The binder covered a patch of helix and neighbouring strand on an Lrp/AsnC family transcriptional regulator from the TACK group, where glutamates and lysines lay beside hydrophobic side chains. It was an antibody Fv, numbered here sequentially along each chain. Nothing was tested at the bench, and all structures and effects on binding were computed.

Target sequence: MRGRGLLNACILIKTTPLQTESVLEKTAKLKGVRKAFVVYGRFDMIAFAETDDYPGIRALTGTINAIEGVRSTETLVEA

Starting design: VH: QVQLVQSGAEVKKPGASVKVSCKASGYTFTDNFIHWVRQAPGQGLEWMGYIMPSSGYTKYHQNFKDRVTMTRDTSISTAYMELSRLRSDDTAVYYCARDDDDGPAIYLFAYWGQGTTVTVSS VL: DIVMSQSPSSLSASVGDRVTITCKSSQSLYDSPLGANLLAWYQQKPGKSPKLLIYWASTRYSGVPDRFSGSGSGTDFTLTISSLQPEDFATYYCQQTQKGSTFGQGTKLEIK

Here is the predicted structure of the unmutated complex.
């Protein structure tokens, strides 16, 4: 049974400079990630995610943090 | 159903450019990657690069980096591959391909265009 | 680039035969974070676009018959067709998906 209150999140990602492309490729295919963008500024990428619940967002953030080339993430979850 | 329909065959002289189109239907064009893969007569498959239609972000294989340009027009769900300074060994069938929705990597080509034959001869 | 080498370049077989095609990569395709080997197999018939058969070395793509199986790890991989059917006569390509994409040179499977 699927949950009805899907959660939206914005995951801000810092990468090592030479690995931004590889991180984009892997992040774009993660279950729950709707879109991912290379950006300029304090962060190198943004991923827009949608999961069934908060544990799902936590698991996804953990998976992203484990990708080679990810230095850190900050996650903003829909209230 | 997902379809990728490519532009027709081209005959070019060395030094010219060719631009092949790939019109997508049956899905949201900006949700997936479009790759370009070529195949010379009697030869294997050669990946050329991709475009991410949502952003226009591109990655090119180093062998094509200085001669290929990949673009898209999201208003008509169409991707383009332009190859410049053509040589006779660029004679090939050029395919566009799309990644699988559920597959674990962007390089799993579940959907392919029908191919566009480009012949480069003097 | 990761170099992909297939063997044999061609082979002849009869309907009902068991066929094995090998693929070797110049470096390991094992991806530790995913716990998978980033290797795929494609089938291509003359005049047609390639068709995805196997990914992650051994996972059959949707709609692919059970007679197709993949195995191997690291640098050595195998595609097996357990009982060859008339529609299986084609050229087969392996593909690495770890760093960009590179295909093997192909194995042409012909009717004996």
């Amino acid at each position: 049974m699927r949950g009805r209150g899907l959660l939206n999140a914005c995951i801000l990602i810092k990468t090592t400079p030479l690995q931004t492309e590889s991180v984009l490729e892997k992040t774009a295919k993660l279950k729950g990630v709707r879109k991912a963008f290379v950006v300029y500024g304090r962060f190198d990428m943004i991923a827009f995610a949608e999961t069934d619940d908060y544990p799902g967002i936590r698991a996804l953030t953990g998976t992203i943090n484990a990708i080679e080339g990810v230095r850190s993430t900050e996650t903003l979850v829909e209230a | 159903q997902v379809q990728l329909v490519q532009s027709g065959a081209e005959v070019k002289k060395p030094g010219a450019s060719v631009k092949v189109s790939c019109k997508a239907s049956g899905y949201t064009f900006t949700d997936n990657f479009i790759h370009w893969v070529r195949q010379a007569p009697g030869q294997g498959l050669e990946w050329m690069g991709y475009i991410m239609p949502s952003s226009g972000y591109t990655k090119y294989h180093q062998n094509f980096k200085d001669r290929v340009t990949m673009t898209r027009d999201t208003s008509i769900s169409t991707a383009y591959m332009e190859l410049s300074r053509l040589r006779s060994d660029d004679t090939a069938v050029y395919y566009c391909a799309r990644d699988d929705d559920d597959g674990p990597a962007i390089y799993l080509f579940a959907y392919w265009g029908q191919g566009t034959t480009v012949t480069v001869s003097s | 680039d990761i170099v992909m080498s297939q063997s044999p370049s061609s082979l002849s077989a009869s309907v009902g035969d068991r066929v094995t095609i090998t693929c070797k990569s110049s470096q390991s395709l094992y991806d530790s974070p995913l716990g998978a080997n980033l290797l795929a197999w494609y089938q291509q018939k003359p005049g047609k676009s390639p068709k995805l058969l196997i990914y992650w070395a051994s996972t059959r793509y949707s709609g692919v018959p059970d007679r197709f199986s993949g195995s191997g790890s690291g640098t050595d991989f195998t595609l097996t067709i357990s009982s060859l059917q008339p529609e299986d006569f084609a050229t087969y390509y392996c593909q690495q998906t770890q760093k960009g994409s590179t295909f093997g040179q192909g194995t042409k499977l012909e009717i004996k």

In the starting design, which served as the first running best, heavy Y50, K59, I106 and Y107 surrounded target E25. Heavy D99 and D100 met target K29, while heavy F33, M52, S55 and Y57 between them covered target E21, L24, A28, F37 and V38.

The first variant, light L to Y at position 34, had an estimated affinity close to that of the running best. In CDR-L1, the leucine had made no lasting contact with the target, whereas the tyrosine formed a hydrogen bond to the backbone of target K26. That bond may only have repaid the cost of displacing water. The mutation was set aside.

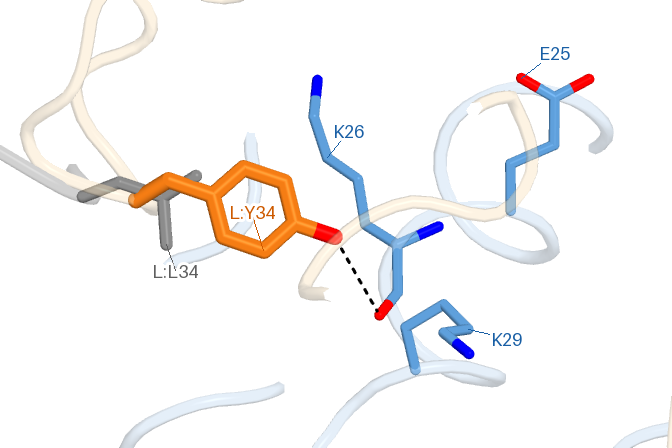
Light L to Y at position 34 beside target E25, K26 and K29, with the old side chain gray, the new one orange and target residues blue. Dashes in these pictures mark polar contacts in a single prediction; the discussion ignores those that don't recur across predictions.

Heavy K to N at position 59 with heavy D to Q at position 99 brought a large predicted loss in complex formation. K59 in CDR-H2 had rested against target E21 and formed a salt bridge with target E25, and D99 in CDR-H3 had paired with target K29. The variant could not be placed reliably on the target. Replacing both charges with neutral amides probably removed that attraction, though the share of each mutation was unknown.

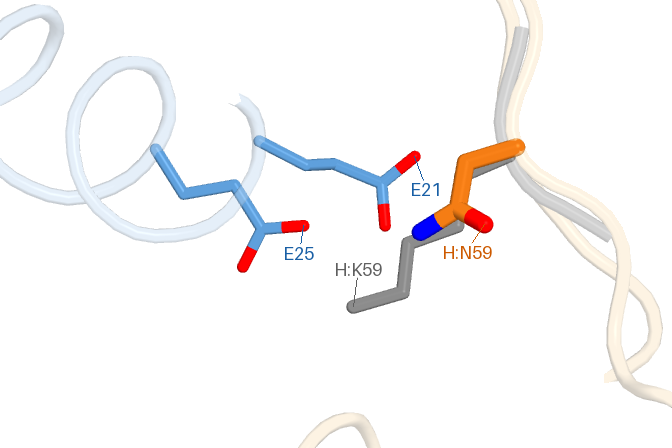
Heavy K to N at position 59, laid onto the earlier pose, with target E21 and E25.

Predicted affinity fell sharply for heavy S to E at position 55 with heavy I to L at position 106. S55 in CDR-H2 had touched target F37, and I106 in CDR-H3 had lain against target E25 and K29. No dependable pose emerged. A charge beside the phenyl ring could have been costly, as could leucine's different branching in a close-fitting space.

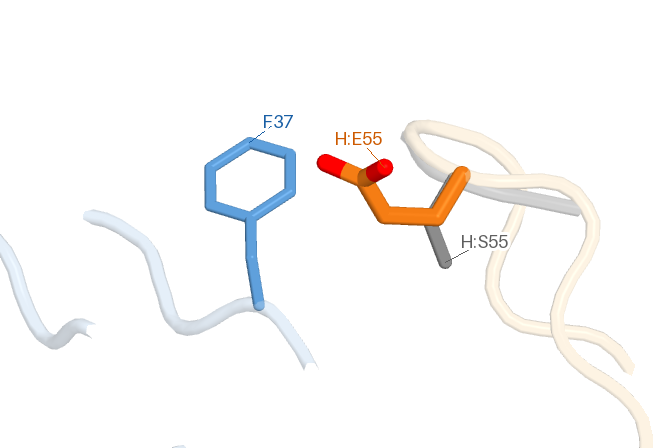
Heavy S to E at position 55, superimposed on the earlier pose, with target F37.

Against the running best, heavy S to Q at position 55 won on predicted affinity. Glutamine kept the contact with target F37 and also reached target V38, packing against it and hydrogen bonding to its backbone. Heavy M52 gained a contact with target F37 as well. A longer, neutral side chain seemed to suit this strand, since its amide could meet the backbone without bringing a charge next to hydrophobic residues. This variant became the running best.

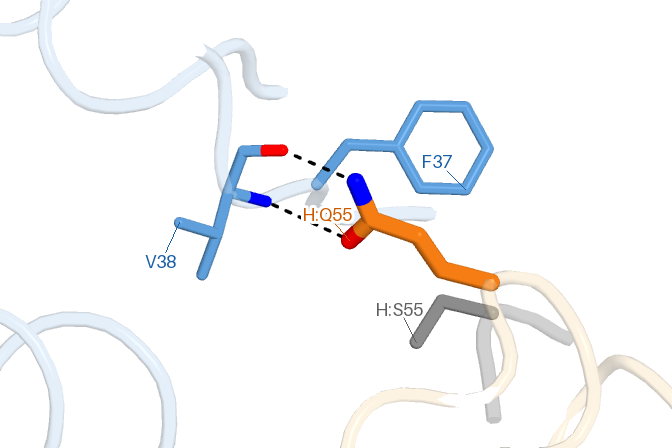
Heavy S to Q at position 55 with target F37 and V38.

With heavy Q to W at position 55 and heavy K to N at position 59, affinity was estimated to be far lower than that of the running best. The binding geometry was too uncertain to assign new contacts. Tryptophan put a bulky ring in place of the amide that had bonded to target V38, and asparagine lacked the charge that had paired with target E25. Both variants carrying heavy N59 had fared badly, but neither isolated it.

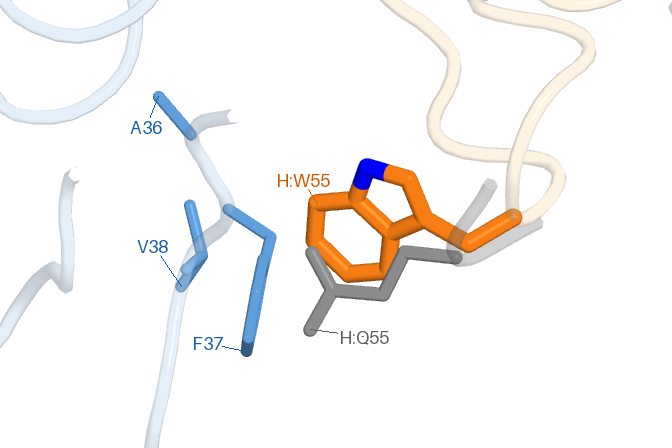
Heavy Q to W at position 55 with target A36, F37 and V38.

For heavy Y to K at position 107, the computed consequence was a large loss in binding. This CDR-H3 tyrosine had both packed against target E25 and hydrogen bonded to it. Lysine might look like a natural partner for a glutamate, yet the variant had no trustworthy pose. The ring's shape and the placement of its hydroxyl apparently mattered more than an opposite charge.

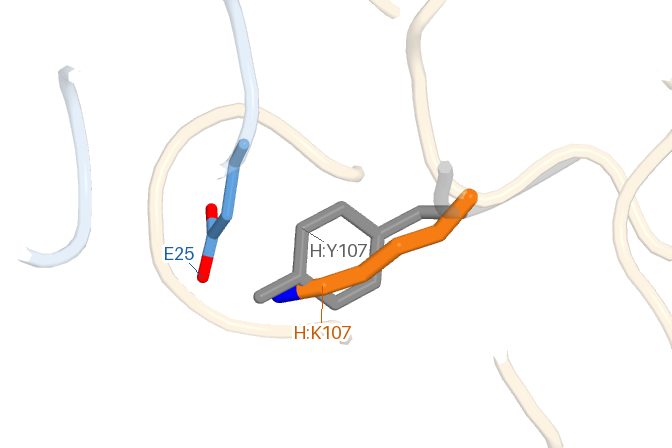
Heavy Y to K at position 107, laid onto the earlier pose, with target E25.

Predicted affinity went up for light P to D at position 33. The proline in CDR-L1 had had no stable partner on the target. Aspartate formed a salt bridge with target K26, packed against target K26 and I67, and hydrogen bonded to the backbone of target E68. Light D31 also gained a salt bridge with target K26. These additions appeared to outweigh any repulsion from the nearby negative charge of target E68, and the mutation joined heavy Q55 in the running best.

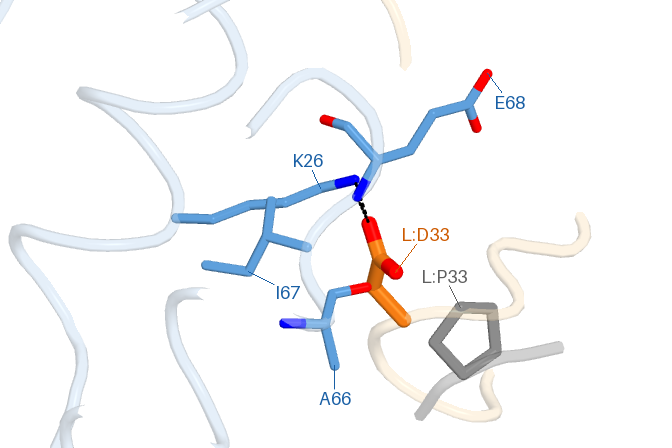
Light P to D at position 33 with target K26, A66, I67 and E68.

Heavy Y to R at position 50 with heavy P to D at position 104 lost to the running best by a wide margin in modelled affinity. Y50 in CDR-H2 had given target E25 a hydrogen bond and a ring to pack against, while P104 in CDR-H3 had only grazed target K29. The new complex could not be modelled with confidence. Losing the tyrosine was the likelier cause, but removing a proline could also have loosened the loop.

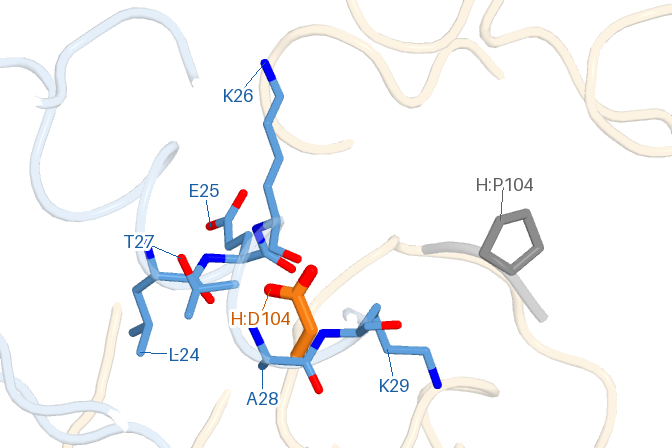
Heavy P to D at position 104, overlaid on the earlier pose, with target L24, E25, K26, T27, A28 and K29.

The variant with heavy Y to V at position 50 and heavy G to Q at position 103 had an estimated affinity far below that of the running best. Its placement on the target was uncertain. Valine was short and had no hydroxyl to offer target E25. G103 had hardly met target K29, although its flexibility may have helped CDR-H3 take its shape. Both replacements of heavy Y50 suggested a need for tyrosine, with the caveat that each came with another mutation.

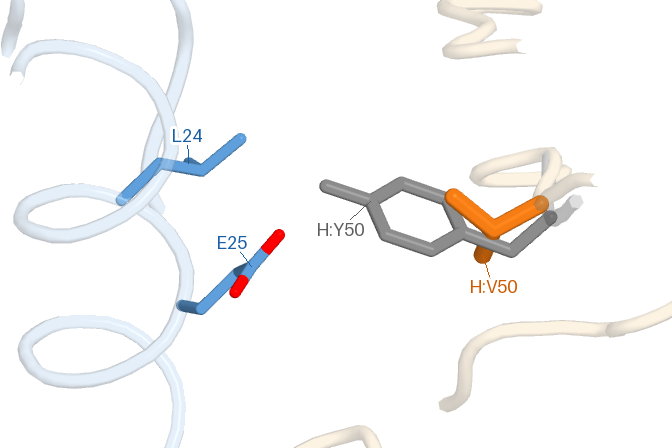
Heavy Y to V at position 50, laid onto the earlier pose, with target L24 and E25.

Heavy T to E at position 30 made essentially no difference to predicted complex formation. The backbone of this CDR-H1 threonine had hydrogen bonded to target K35, and the glutamate kept no persistent contact, despite the lysine's opposite charge. The original bond therefore seemed to contribute little. The running best retained threonine.

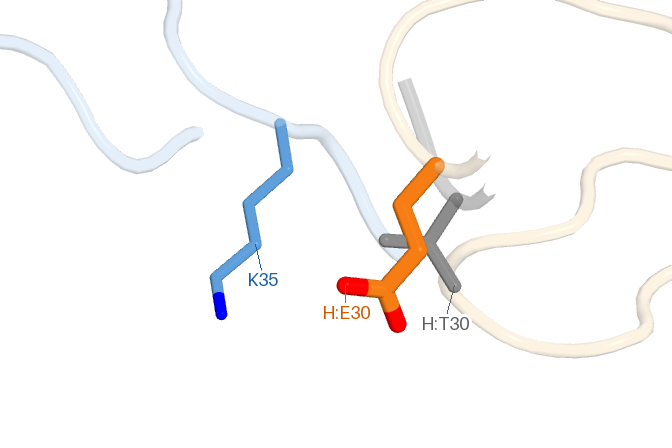
Heavy T to E at position 30 with target K35.

Predicted affinity dropped steeply for heavy I to K at position 106. Isoleucine had packed against target E25 and K29, whose side chains offered hydrocarbon surface below their charged tips. With lysine, no reliable arrangement was found. It may have fitted that surface poorly, and any attraction to target E25 could have been offset by repulsion from target K29.

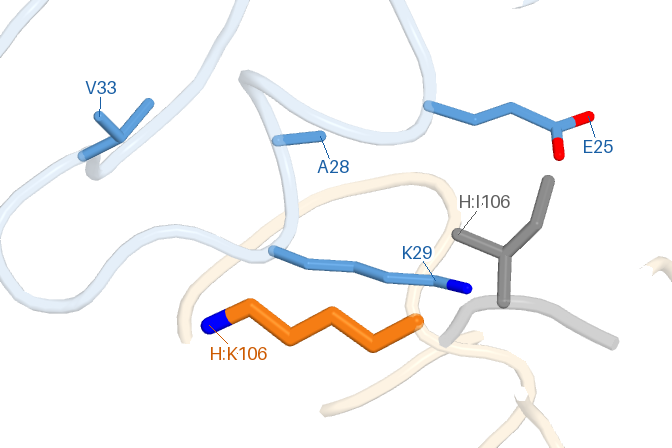
Heavy I to K at position 106 with target E25, A28, K29 and V33.

Against the running best, heavy G to E at position 103 with light D to Y at position 31 lost badly on computed affinity. The glutamate did not maintain glycine's faint contact with target K29. The tyrosine exchanged the salt bridge to target K26 for a hydrogen bond to its backbone and packing against target K26, K29 and L30. The binder also shifted: heavy F33 moved from target A28 to L24, and heavy M52 picked up target V38. Heavy Q55 met target Y40 but lost both its packing against target F37 and its bond to the V38 backbone. The new contacts apparently did not make up for those displaced, though neither mutation could be blamed alone.

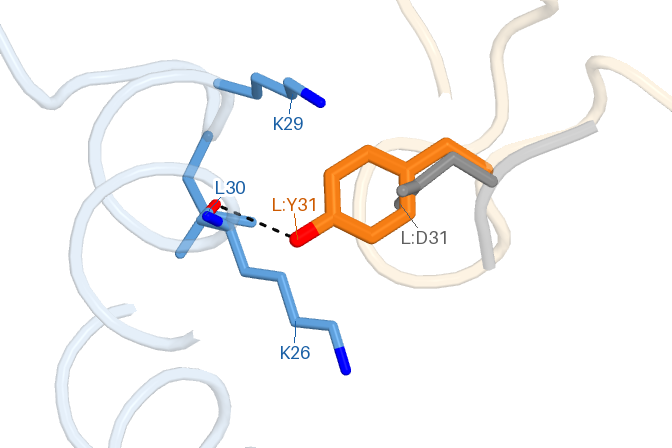
Light D to Y at position 31, with the old binder laid onto the new pose, beside target K26, K29 and L30.

For light D to N at position 31 with light D to E at position 33, affinity was estimated to be lower than that of the running best. Neutral N31 lost the salt bridge to target K26 and found no steady replacement. E33 kept its own salt bridge and its bond to the backbone of target E68, still near that residue's charge, but no longer packed against target K26 and I67. The missing charge, a poorer fit of the longer acid, or both could have explained the decline.

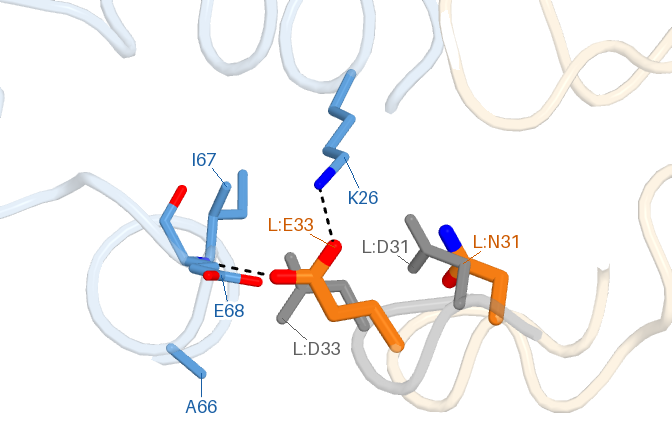
Light D to E at position 33 and light D to N at position 31 with target K26, A66, I67 and E68.

Heavy D to E at position 99 with light L to Y at position 34 produced a predicted gain in complex formation. Glutamate, longer by one methylene, preserved the salt bridge with target K29 and added packing against it. Tyrosine lay against target K26, where leucine had made no regular contact. The tyrosine alone had tied earlier, but that was before light D33 was present, so the gain could not be assigned to either mutation. Both were carried into the running best.

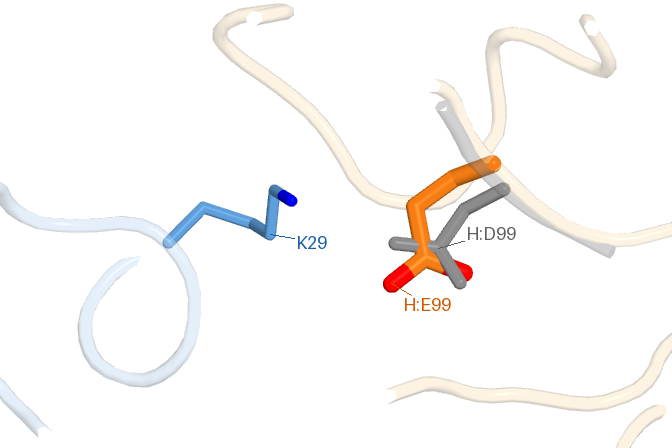
Heavy D to E at position 99 with target K29.

Predicted affinity went far down for heavy K to L at position 59. Lysine had packed against target E21 and paired with target E25, whereas leucine only brushed them. This single mutation isolated the position, and suggested that a hydrophobic side chain could not stand in for lysine's reach and positive charge beside these acids.

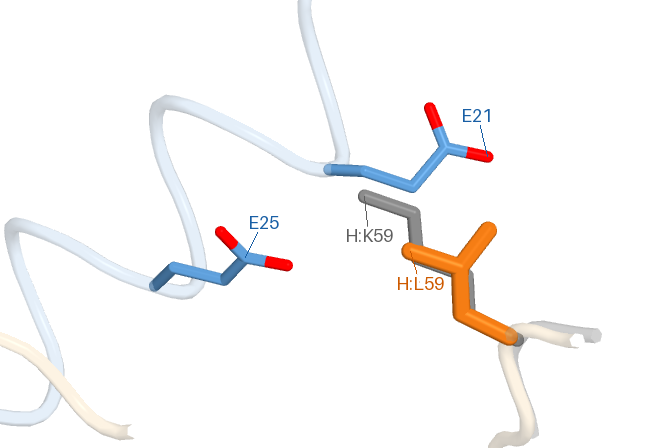
Heavy K to L at position 59 with target E21 and E25.

Heavy Y to F at position 57 with heavy Y to H at position 107 lost heavily to the running best on modelled affinity. In CDR-H2, phenylalanine preserved the packing against target E21, L24 and V38 but lacked the hydroxyl that had bonded to E21. Histidine scarcely reached target E25, giving up tyrosine's hydrogen bond and packing. Elsewhere, heavy E99 lost its salt bridge with target K29, and light D33 no longer sat near the charge of target E68. Keeping aromatic rings at both positions was apparently insufficient, although their separate effects were unresolved.

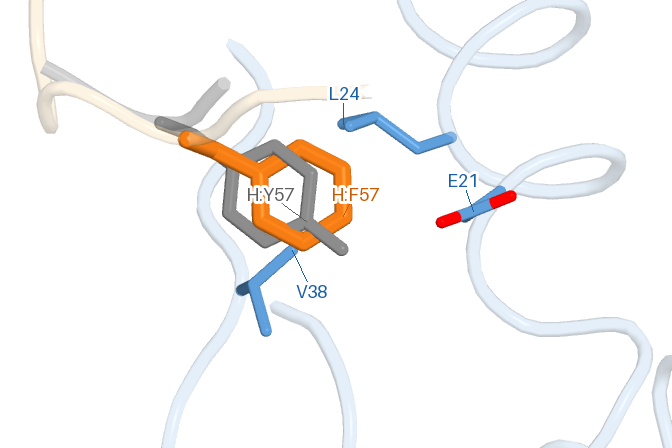
Heavy Y to F at position 57 with target E21, L24 and V38.

The best design overall combined heavy S to Q at position 55, heavy D to E at position 99, light P to D at position 33 and light L to Y at position 34. Its predicted binding was far better than that of the start, and its interface was modelled with confidence.

Final design: VH: QVQLVQSGAEVKKPGASVKVSCKASGYTFTDNFIHWVRQAPGQGLEWMGYIMPSQGYTKYHQNFKDRVTMTRDTSISTAYMELSRLRSDDTAVYYCAREDDDGPAIYLFAYWGQGTTVTVSS VL: DIVMSQSPSSLSASVGDRVTITCKSSQSLYDSDYGANLLAWYQQKPGKSPKLLIYWASTRYSGVPDRFSGSGSGTDFTLTISSLQPEDFATYYCQQTQKGSTFGQGTKLEIK

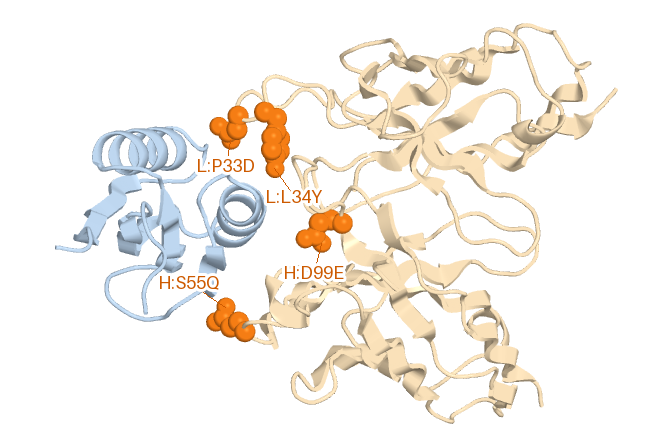
The whole final complex, with the target pale blue, the binder pale orange and the side chains that differ from the start as orange spheres.

The predictions favored a binder that met the target's charged helix with both polar partners and close packing. Around target E21 and E25, that meant tyrosines at heavy 50, 57 and 107, lysine at heavy 59 and isoleucine at heavy 106, with single mutations supporting positions 59, 106 and 107 most directly. The target's lysines were best served by acids: glutamate at heavy 99 for K29, and aspartates at light 31 and 33 for K26, with light Y34 alongside. Heavy F33 and M52 covered hydrophobic surface, and a neutral glutamine at heavy 55 reached the backbone of the target strand. Heavy T30 and D31 met target K35, though position 30 tolerated glutamate.

The predictions argued against removing the salt bridges to the helix, or replacing a well-packed side chain with lysine simply because a target acid lay nearby. Charge or bulk at heavy 55 and changes at heavy 103 and 104 also warranted caution, although these were seen only alongside other mutations.